# Design review: a minibinder against a DUF3572 domain-containing protein

Target, a DUF3572 domain-containing protein from Hyphomicrobiales: MQKRPEMQKIAAADPQEVAIAILGWLANEPDMLGRFLALSGVAPIDLRAHMADPGFQAGLLDFVMQDEPSLMTFCEVSGFAPEAVAAAWNKLSGPGLASGEY

Starting binder, 82 residues: MTKKEAIKKLKKELKKSIKEAKENNFSKEELFILATANWGWAKDVLGLDEDDEIFIILKKAKEESKDFLEAFERLLKVLESQ

Structure prediction before any mutation:
């Protein structure tokens, strides 16, 4: 048996679940986490306090969605399908946010 | 920014990290994330050289994956000697 469950691409996911997975991925990536902190203006100690905040979760999804290589790398390590991540991003970017970016 | 300014800012952030971790009994996972965050922040926001002894201490703590709070305190002592 494989150590982790045999991962087929996860086709549907709750946006909070995807955001938590993104932070879990960044926890092993000092360069990427540093870039996120620089872009977001969040200090290291404040990460924990923001985790339940939908705006912060949207920021994590924006960070991964900013370019295809970042999205593909995250999907490879997480098991989410790119379409599932994009759908989660769209849910947090609902009509009231008005960006229109996909 | 100058290296002296960056070290001053890192000292402030580490003091806050140590204080909050102790007061809130951060888990090993929370400390692991906090260590990666301080590393990335020091590098990308403060512009500290990744070859600095600062990052050697954090790298060793990550490899041992146990005593990030001790590693933070050791790093703070090194920075205070500057």
């Amino acid at each position: 048996m494989q150590k982790r469950p045999e991962m087929q691409k996860i086709a549907a996911a709750d946006p909070q679940e995807v955001a938590i997975a993104i932070l879990g991925w960044l926890a092993n990536e000092p360069d990427m986490l540093g870039r996120f902190l620089a872009l977001s203006g969040v200090a290291p100690i404040d990460l924990r306090a923001h985790m339940a905040d939908p705006g912060f979760q949207a920021g994590l999804l924006d960070f991964v969605m900013q370019d295809e290589p970042s999205l593909m790398t995250f999907c490879e390590v997480s098991g989410f399908a790119p379409e599932a991540v994009a759908a989660a991003w769209n849910k947090l970017s609902g009509p009231g946010l008005a960006s229109g970016e996909y | 920014m100058t290296k002296k300014e960056a070290i001053k800012k890192l000292k402030k952030e580490l003091k806050k990290s140590i204080k909050e971790a102790k007061e809130n009994n951060f888990s090993k996972e929370e400390l692991f994330i906090l260590a990666t965050a301080n590393w990335g922040w020091a590098k990308d926001v403060l512009g500290l050289d990744e070859d600095d002894e600062i990052f050697i201490i954090l790298k060793k703590a990550k490899e041992e994956s146990k005593d990030f709070l001790e590693a933070f305190e050791r790093l703070l002592k090194v920075l205070e000697s500057q």

Every structure and binding effect described here is a computational prediction, not a measurement.

## D44N

Bearing the D44N substitution, the binder is predicted to bind the target more strongly. Asp44, in the binder's second helix, rests against target Gly34 and hydrogen bonds to the backbone of target Arg35, but its negative charge lies close to that of target Asp31. Asn44 contacts both Gly34 and Arg35 and hydrogen bonds to the Asp31 backbone. The gain plausibly comes from replacing a repelled carboxylate with a neutral hydrogen bond donor of similar size. This mutant becomes the parent sequence, on which further substitutions are made.

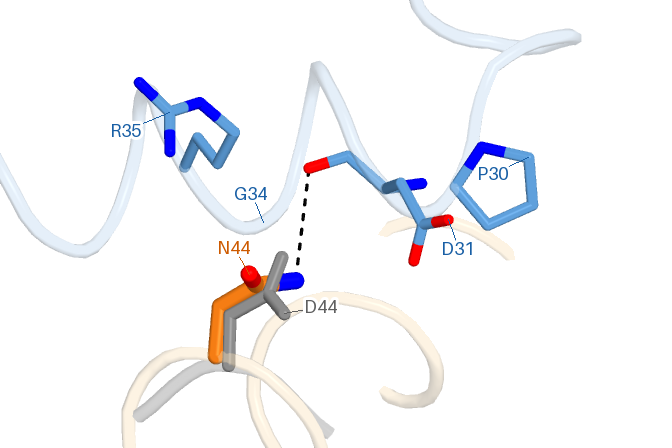
D44N beside target Pro30, Asp31, Gly34 and Arg35, with the old side chain in gray, the new one in orange and target residues in blue. Each close-up shows one of several predicted models, with close polar atoms joined by dashes; the text counts only contacts that most of the models share.

## S17F and F26E

The predicted interface for S17F with F26E is far worse than that of the parent sequence. Binder Ser17, in the first helix, only grazes target Ile45, while binder Phe26, in the following loop, lies against target Ile45 and Arg48. The mutant cannot be placed reliably on the target, so its contacts are unknown. Glutamate may strip hydrophobic cover from Ile45, or the new phenylalanine may crowd it, but the two effects cannot be separated. Neither substitution is kept.

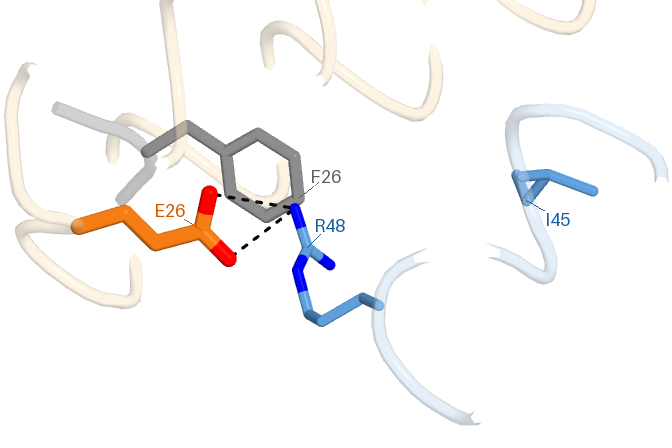
F26E with target Ile45 and Arg48.

## L34V and T36L

Following L34V and T36L, both in the second helix, the binder is expected to bind far more weakly. In the parent sequence, Leu34 contacts target Pro44 and Ile45, and Thr36 sits among target Ala27, Pro30 and Leu33, hydrogen bonding to the Ala27 backbone. No dependable complex emerges for the mutant. Valine has a shorter reach than leucine, and leucine is bulkier than threonine and lacks its hydroxyl, so either change could be responsible. Both are dropped.

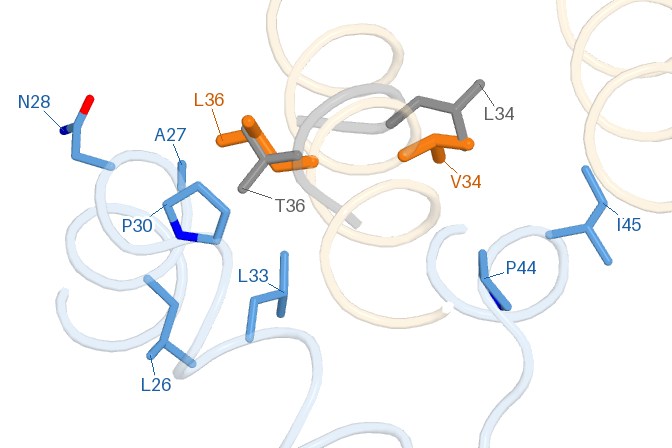
L34V and T36L among target residues including Ala27, Pro30, Leu33, Pro44 and Ile45.

## G40Y

With G40Y, the binder is predicted to bind much less strongly. Binder Gly40 lies in the second helix, just brushing target Pro30 and Gly34, and with tyrosine there the model finds no convincing bound arrangement. The absence of a side chain probably lets the binder and target helices approach closely, leaving no room for a ring. Gly40 stays.

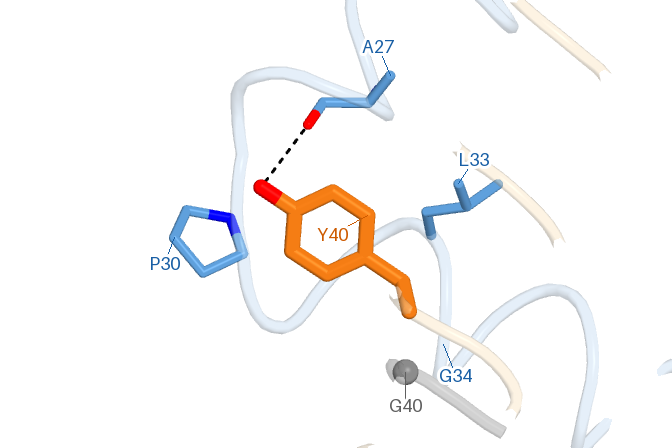
G40Y with target Ala27, Pro30, Leu33 and Gly34.

## G40S

For G40S, the modelled interface is worse than that of the parent sequence. Where glycine makes only light contact, serine presses on target Pro30 and Leu33 and hydrogen bonds to the Pro30 backbone. Binder Val45 also reaches target Leu37. However, binder Thr36 and Asn44 lose their hydrogen bonds to the backbone of target Ala27 and Asp31, respectively, and binder Phe32 leaves target Asn28. Even a small side chain seems to shift the helix, costing more than its new contacts return. The mutant is set aside.

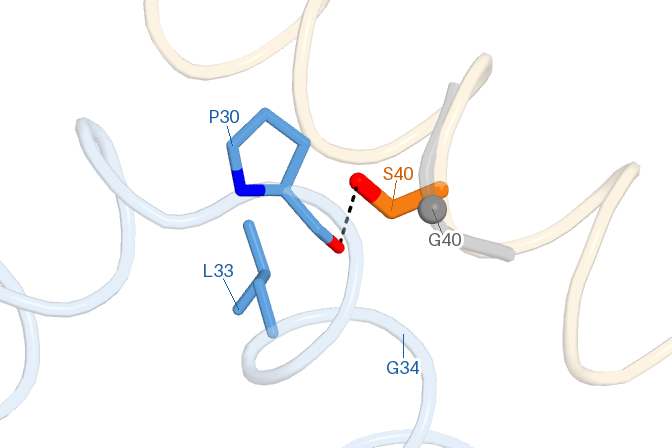
G40S with target Pro30, Leu33 and Gly34.

## E50K

After E50K, the binder is expected to bind about as strongly as before. Glu50, in the loop after the binder's second helix, lies near the like-charged target Asp31, whereas Lys50 makes no lasting contact with the target. Repulsion from this loop may be weak to begin with, and no salt bridge replaces it. The parent sequence keeps Glu50.

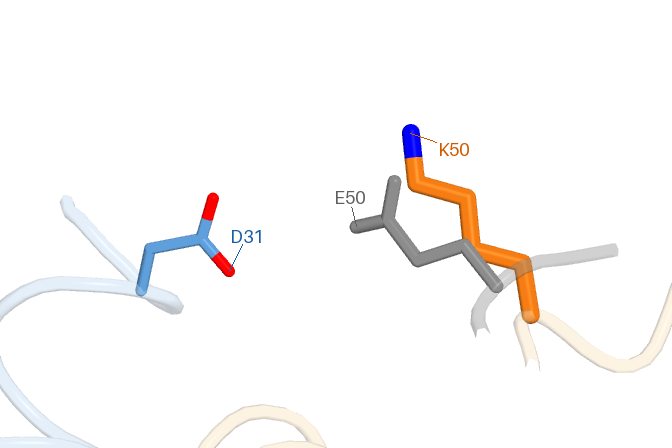
E50K with target Asp31.

## E13N

Carrying E13N, the binder is predicted to bind less strongly. Glu13, in its first helix, lies along target Pro44 and Ile45 and hydrogen bonds to the Ile45 backbone. Asn13 keeps only the Pro44 contact, and binder Phe26 also loses touch with Ile45. Asparagine is probably too short to reach the backbone site that glutamate uses. Glu13 is retained.

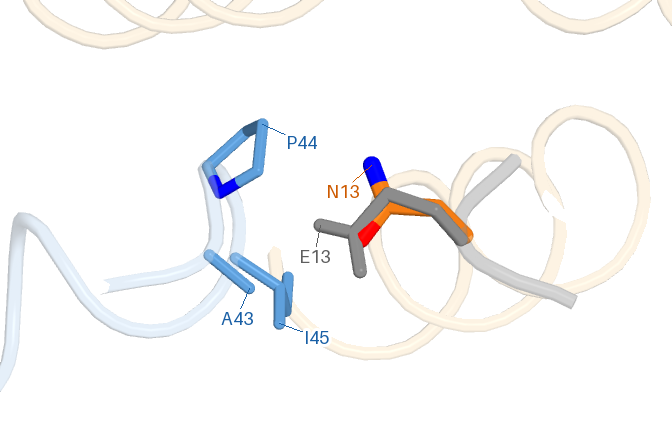
E13N with target Ala43, Pro44 and Ile45.

## G40H

The computed interface for G40H is far poorer than that of the parent sequence. In place of glycine's light touch on target Pro30 and Gly34, histidine yields no trustworthy complex. As with tyrosine, the likely problem is bulk, whatever hydrogen bonds the ring could offer. The substitution is discarded.

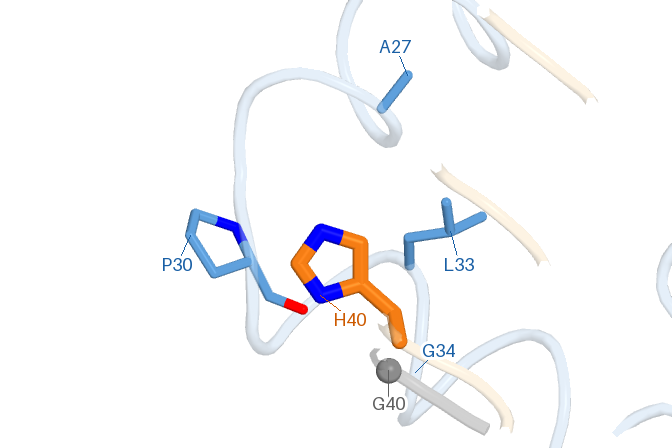
G40H with target Ala27, Pro30, Leu33 and Gly34.

## A37F

Following A37F, predicted binding is far weaker. Ala37, in the binder's second helix, nestles against target Leu33 and Pro44, but the mutant has no reliable placement. These nonpolar neighbours suit phenylalanine chemically, which suggests that the ring is too large for the space a methyl group occupies. Ala37 stays.

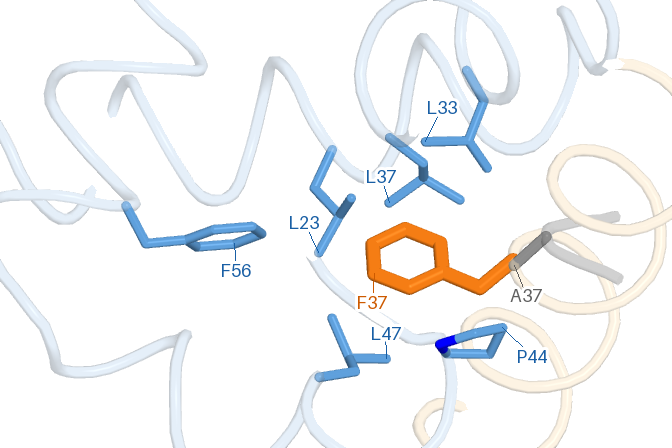
A37F with target Leu23, Leu33, Leu37, Pro44, Leu47 and Phe56.

## A37L

Bearing A37L, the binder is expected to bind much less strongly. Again there is no dependable complex to compare with alanine's fit against target Leu33 and Pro44. Leucine is smaller and more flexible than phenylalanine and sits well in helices, so the size limit here appears tight. The parent sequence is unchanged.

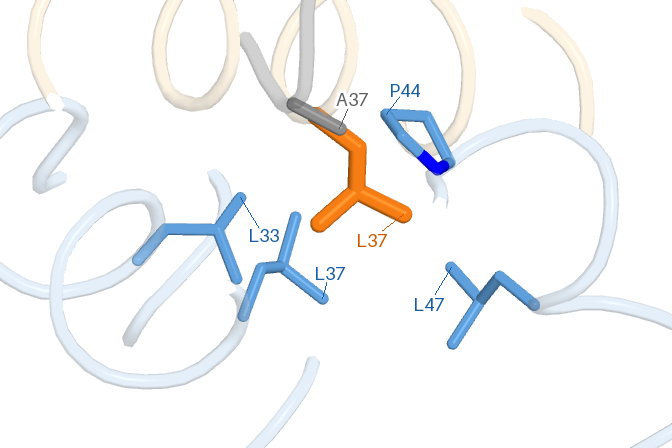
A37L with target Leu33, Leu37, Pro44 and Leu47.

## W39Q

The predicted interface for W39Q is better than that of the parent sequence. Trp39, in the binder's second helix, leans on target Pro30, and Gln39 does the same, so the contacts do not explain the gain. A slimmer, polar side chain may simply be easier to accommodate here. W39Q joins D44N in the parent sequence.

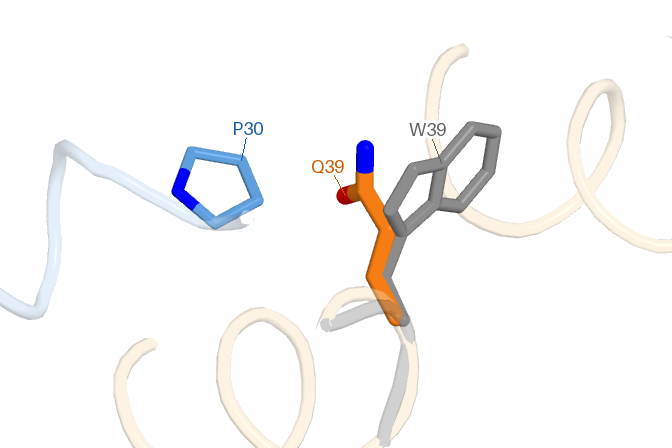
W39Q with target Pro30.

## Q39D and G40A

After Q39D and G40A, the binder is modelled as binding more weakly. Asp39 gives up glutamine's contact with target Pro30, while Ala40 meets target Leu33. Binder Ala37 loses Leu33, and binder Thr36 loses both its Pro30 contact and its hydrogen bond to the backbone of target Ala27. Binder Val45 gains target Leu37.

The broken Thr36 bond and the new Val45 contact echo G40S, suggesting a similar shift of the helix. Aspartate also adds negative charge in the region facing target Asp31, however, so neither substitution can take sole blame. Neither is carried forward.

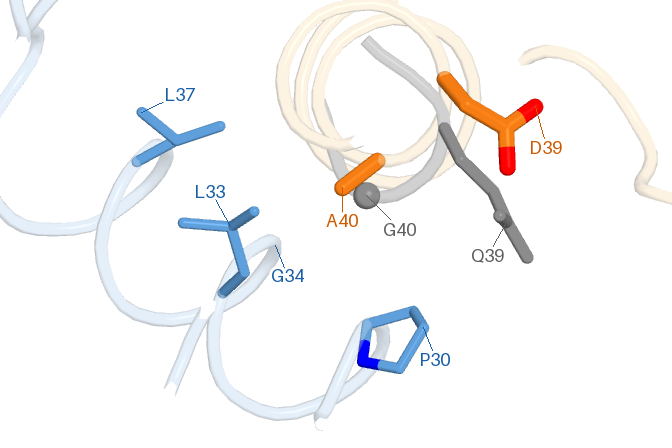
Q39D and G40A with target Pro30, Leu33, Gly34 and Leu37.

## N24E and K62R

With N24E and K62R, the binder is predicted to bind more strongly. Asn24, in its first helix, has no persistent target contact, while Glu24 just reaches target Arg48. In the third helix, Lys62 only skims target Ala27 and Pro30, whereas Arg62 settles against Pro30. Arginine's broad guanidinium group may cover the proline better, and glutamate may add a loose attraction to Arg48, but neither is tested alone. Both enter the parent sequence.

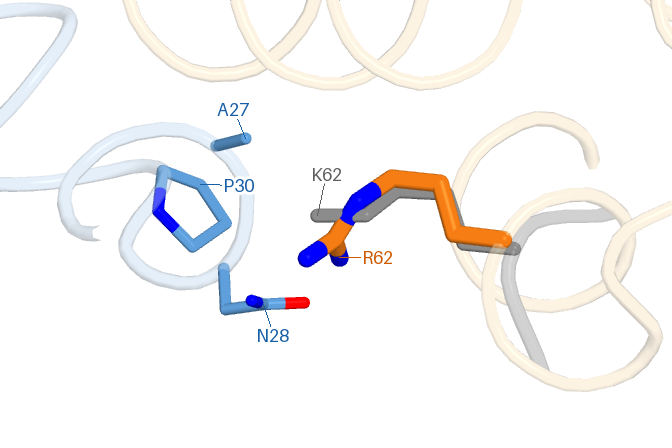
K62R with target Ala27, Asn28 and Pro30.

## G40Y alongside Glu24, Gln39 and Arg62

The computed interface for G40Y is far worse than that of the current parent sequence. Glycine's close approach to the target again gives way to a complex that cannot be modelled with confidence. Replacing the binder's neighbouring tryptophan with glutamine apparently opens no room for tyrosine. Gly40 is kept.

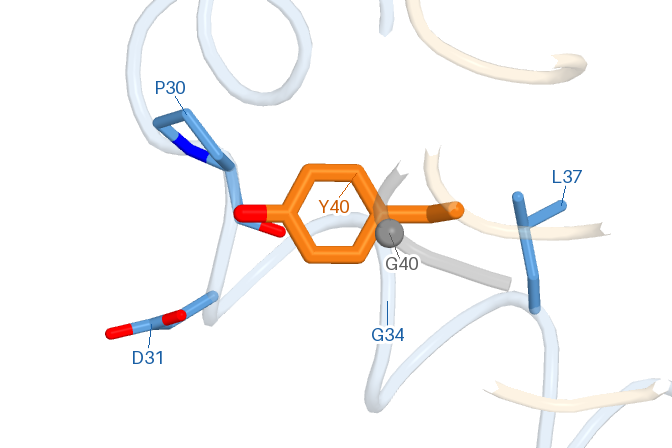
G40Y with target Pro30, Asp31, Gly34 and Leu37.

## D49E

Following D49E, the binder is expected to bind about as strongly as before. Neither aspartate nor glutamate at this binder loop position holds a contact with the target. The substitution preserves the charge and adds only a methylene group, which is consistent with its lack of effect. It is not adopted.

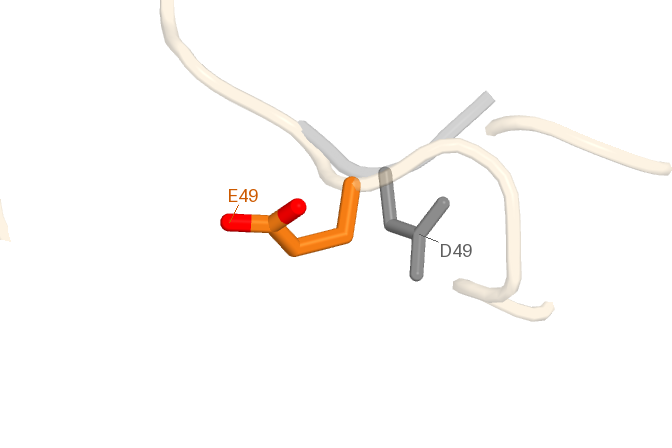
D49E, with no target residue near enough to be drawn.

## E30N and G40Y

Carrying E30N and G40Y, the binder is predicted to bind far less strongly. Glu30, in its second helix, lies against target Arg48 and forms a salt bridge that neutral asparagine cannot make. The mutant gives no reliable bound structure. Because G40Y alone causes a large loss on the same parent sequence, the cost of E30N remains unknown. Both are dropped.

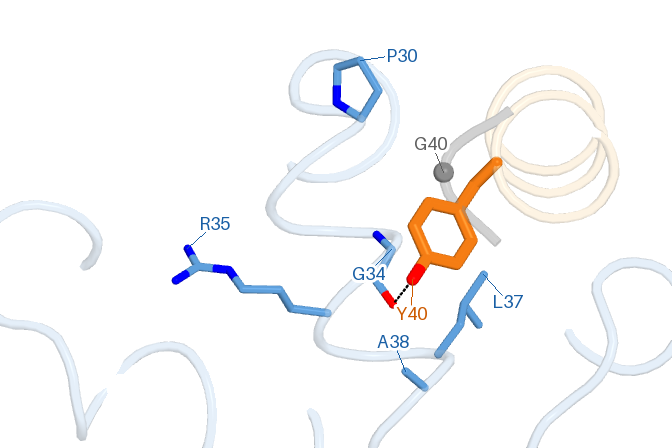
G40Y with target Pro30, Gly34, Arg35, Leu37 and Ala38.

## The final design

The best design carries N24E, W39Q, D44N and K62R. Its interface is modelled with confidence, and its predicted binding is far better than that of the starting binder.

Final sequence: MTKKEAIKKLKKELKKSIKEAKEENFSKEELFILATANQGWAKNVLGLDEDDEIFIILKKAREESKDFLEAFERLLKVLESQ

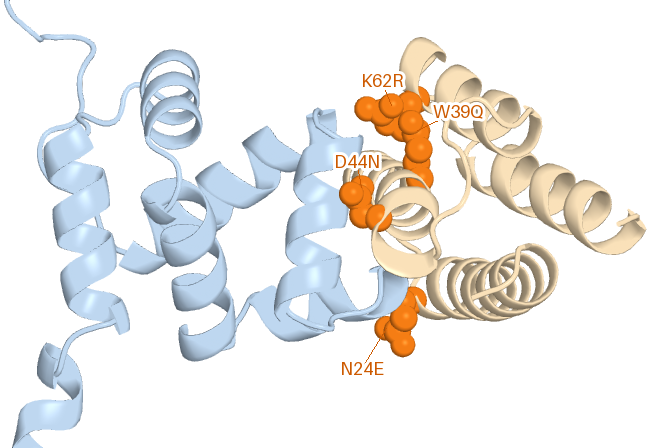
The whole final complex, with the target in pale blue, the binder in pale orange and the side chains that differ from the start as orange spheres.

## What this target wants from a binder

The predictions favor a binder helix lying close against the target from Ala27 to Ala38, with very small residues at its centre: alanine at binder position 37 and glycine at 40. Around them, binder Thr36 hydrogen bonds to the backbone of target Ala27. Nonpolar binder side chains flank this core, with Phe32 on target Ala27, Leu34 on Pro44 and Ile45, Trp41 on Leu37 and Pro44, and Val45 on Ala38. None of these surrounding positions is varied alone, so their roles are inferred mainly from the modelled structure.

Near target Pro30 and Asp31, the predictions favor neutral polar or positive side chains. In the final model, binder Asn44 hydrogen bonds to both the backbone and side chain of Asp31, Lys43 forms a salt bridge with it, and Gln39 and Arg62 rest on Pro30. Arg62 is supported only in combination with Glu24.

At target Pro44, Ile45 and Arg48, the favored arrangement has binder Glu13 reaching the Ile45 backbone, Lys16, Glu20 and Phe26 covering Ile45, and Glu30 pairing with Arg48.

The predictions argue against bulky residues at binder positions 37 and 40, even serine at 40, asparagine at 13, and a return to aspartate at 44 or tryptophan at 39. The pairs S17F with F26E, L34V with T36L, and Q39D with G40A are also disfavored, while the substitutions tried at loop positions 49 and 50 make little predicted difference.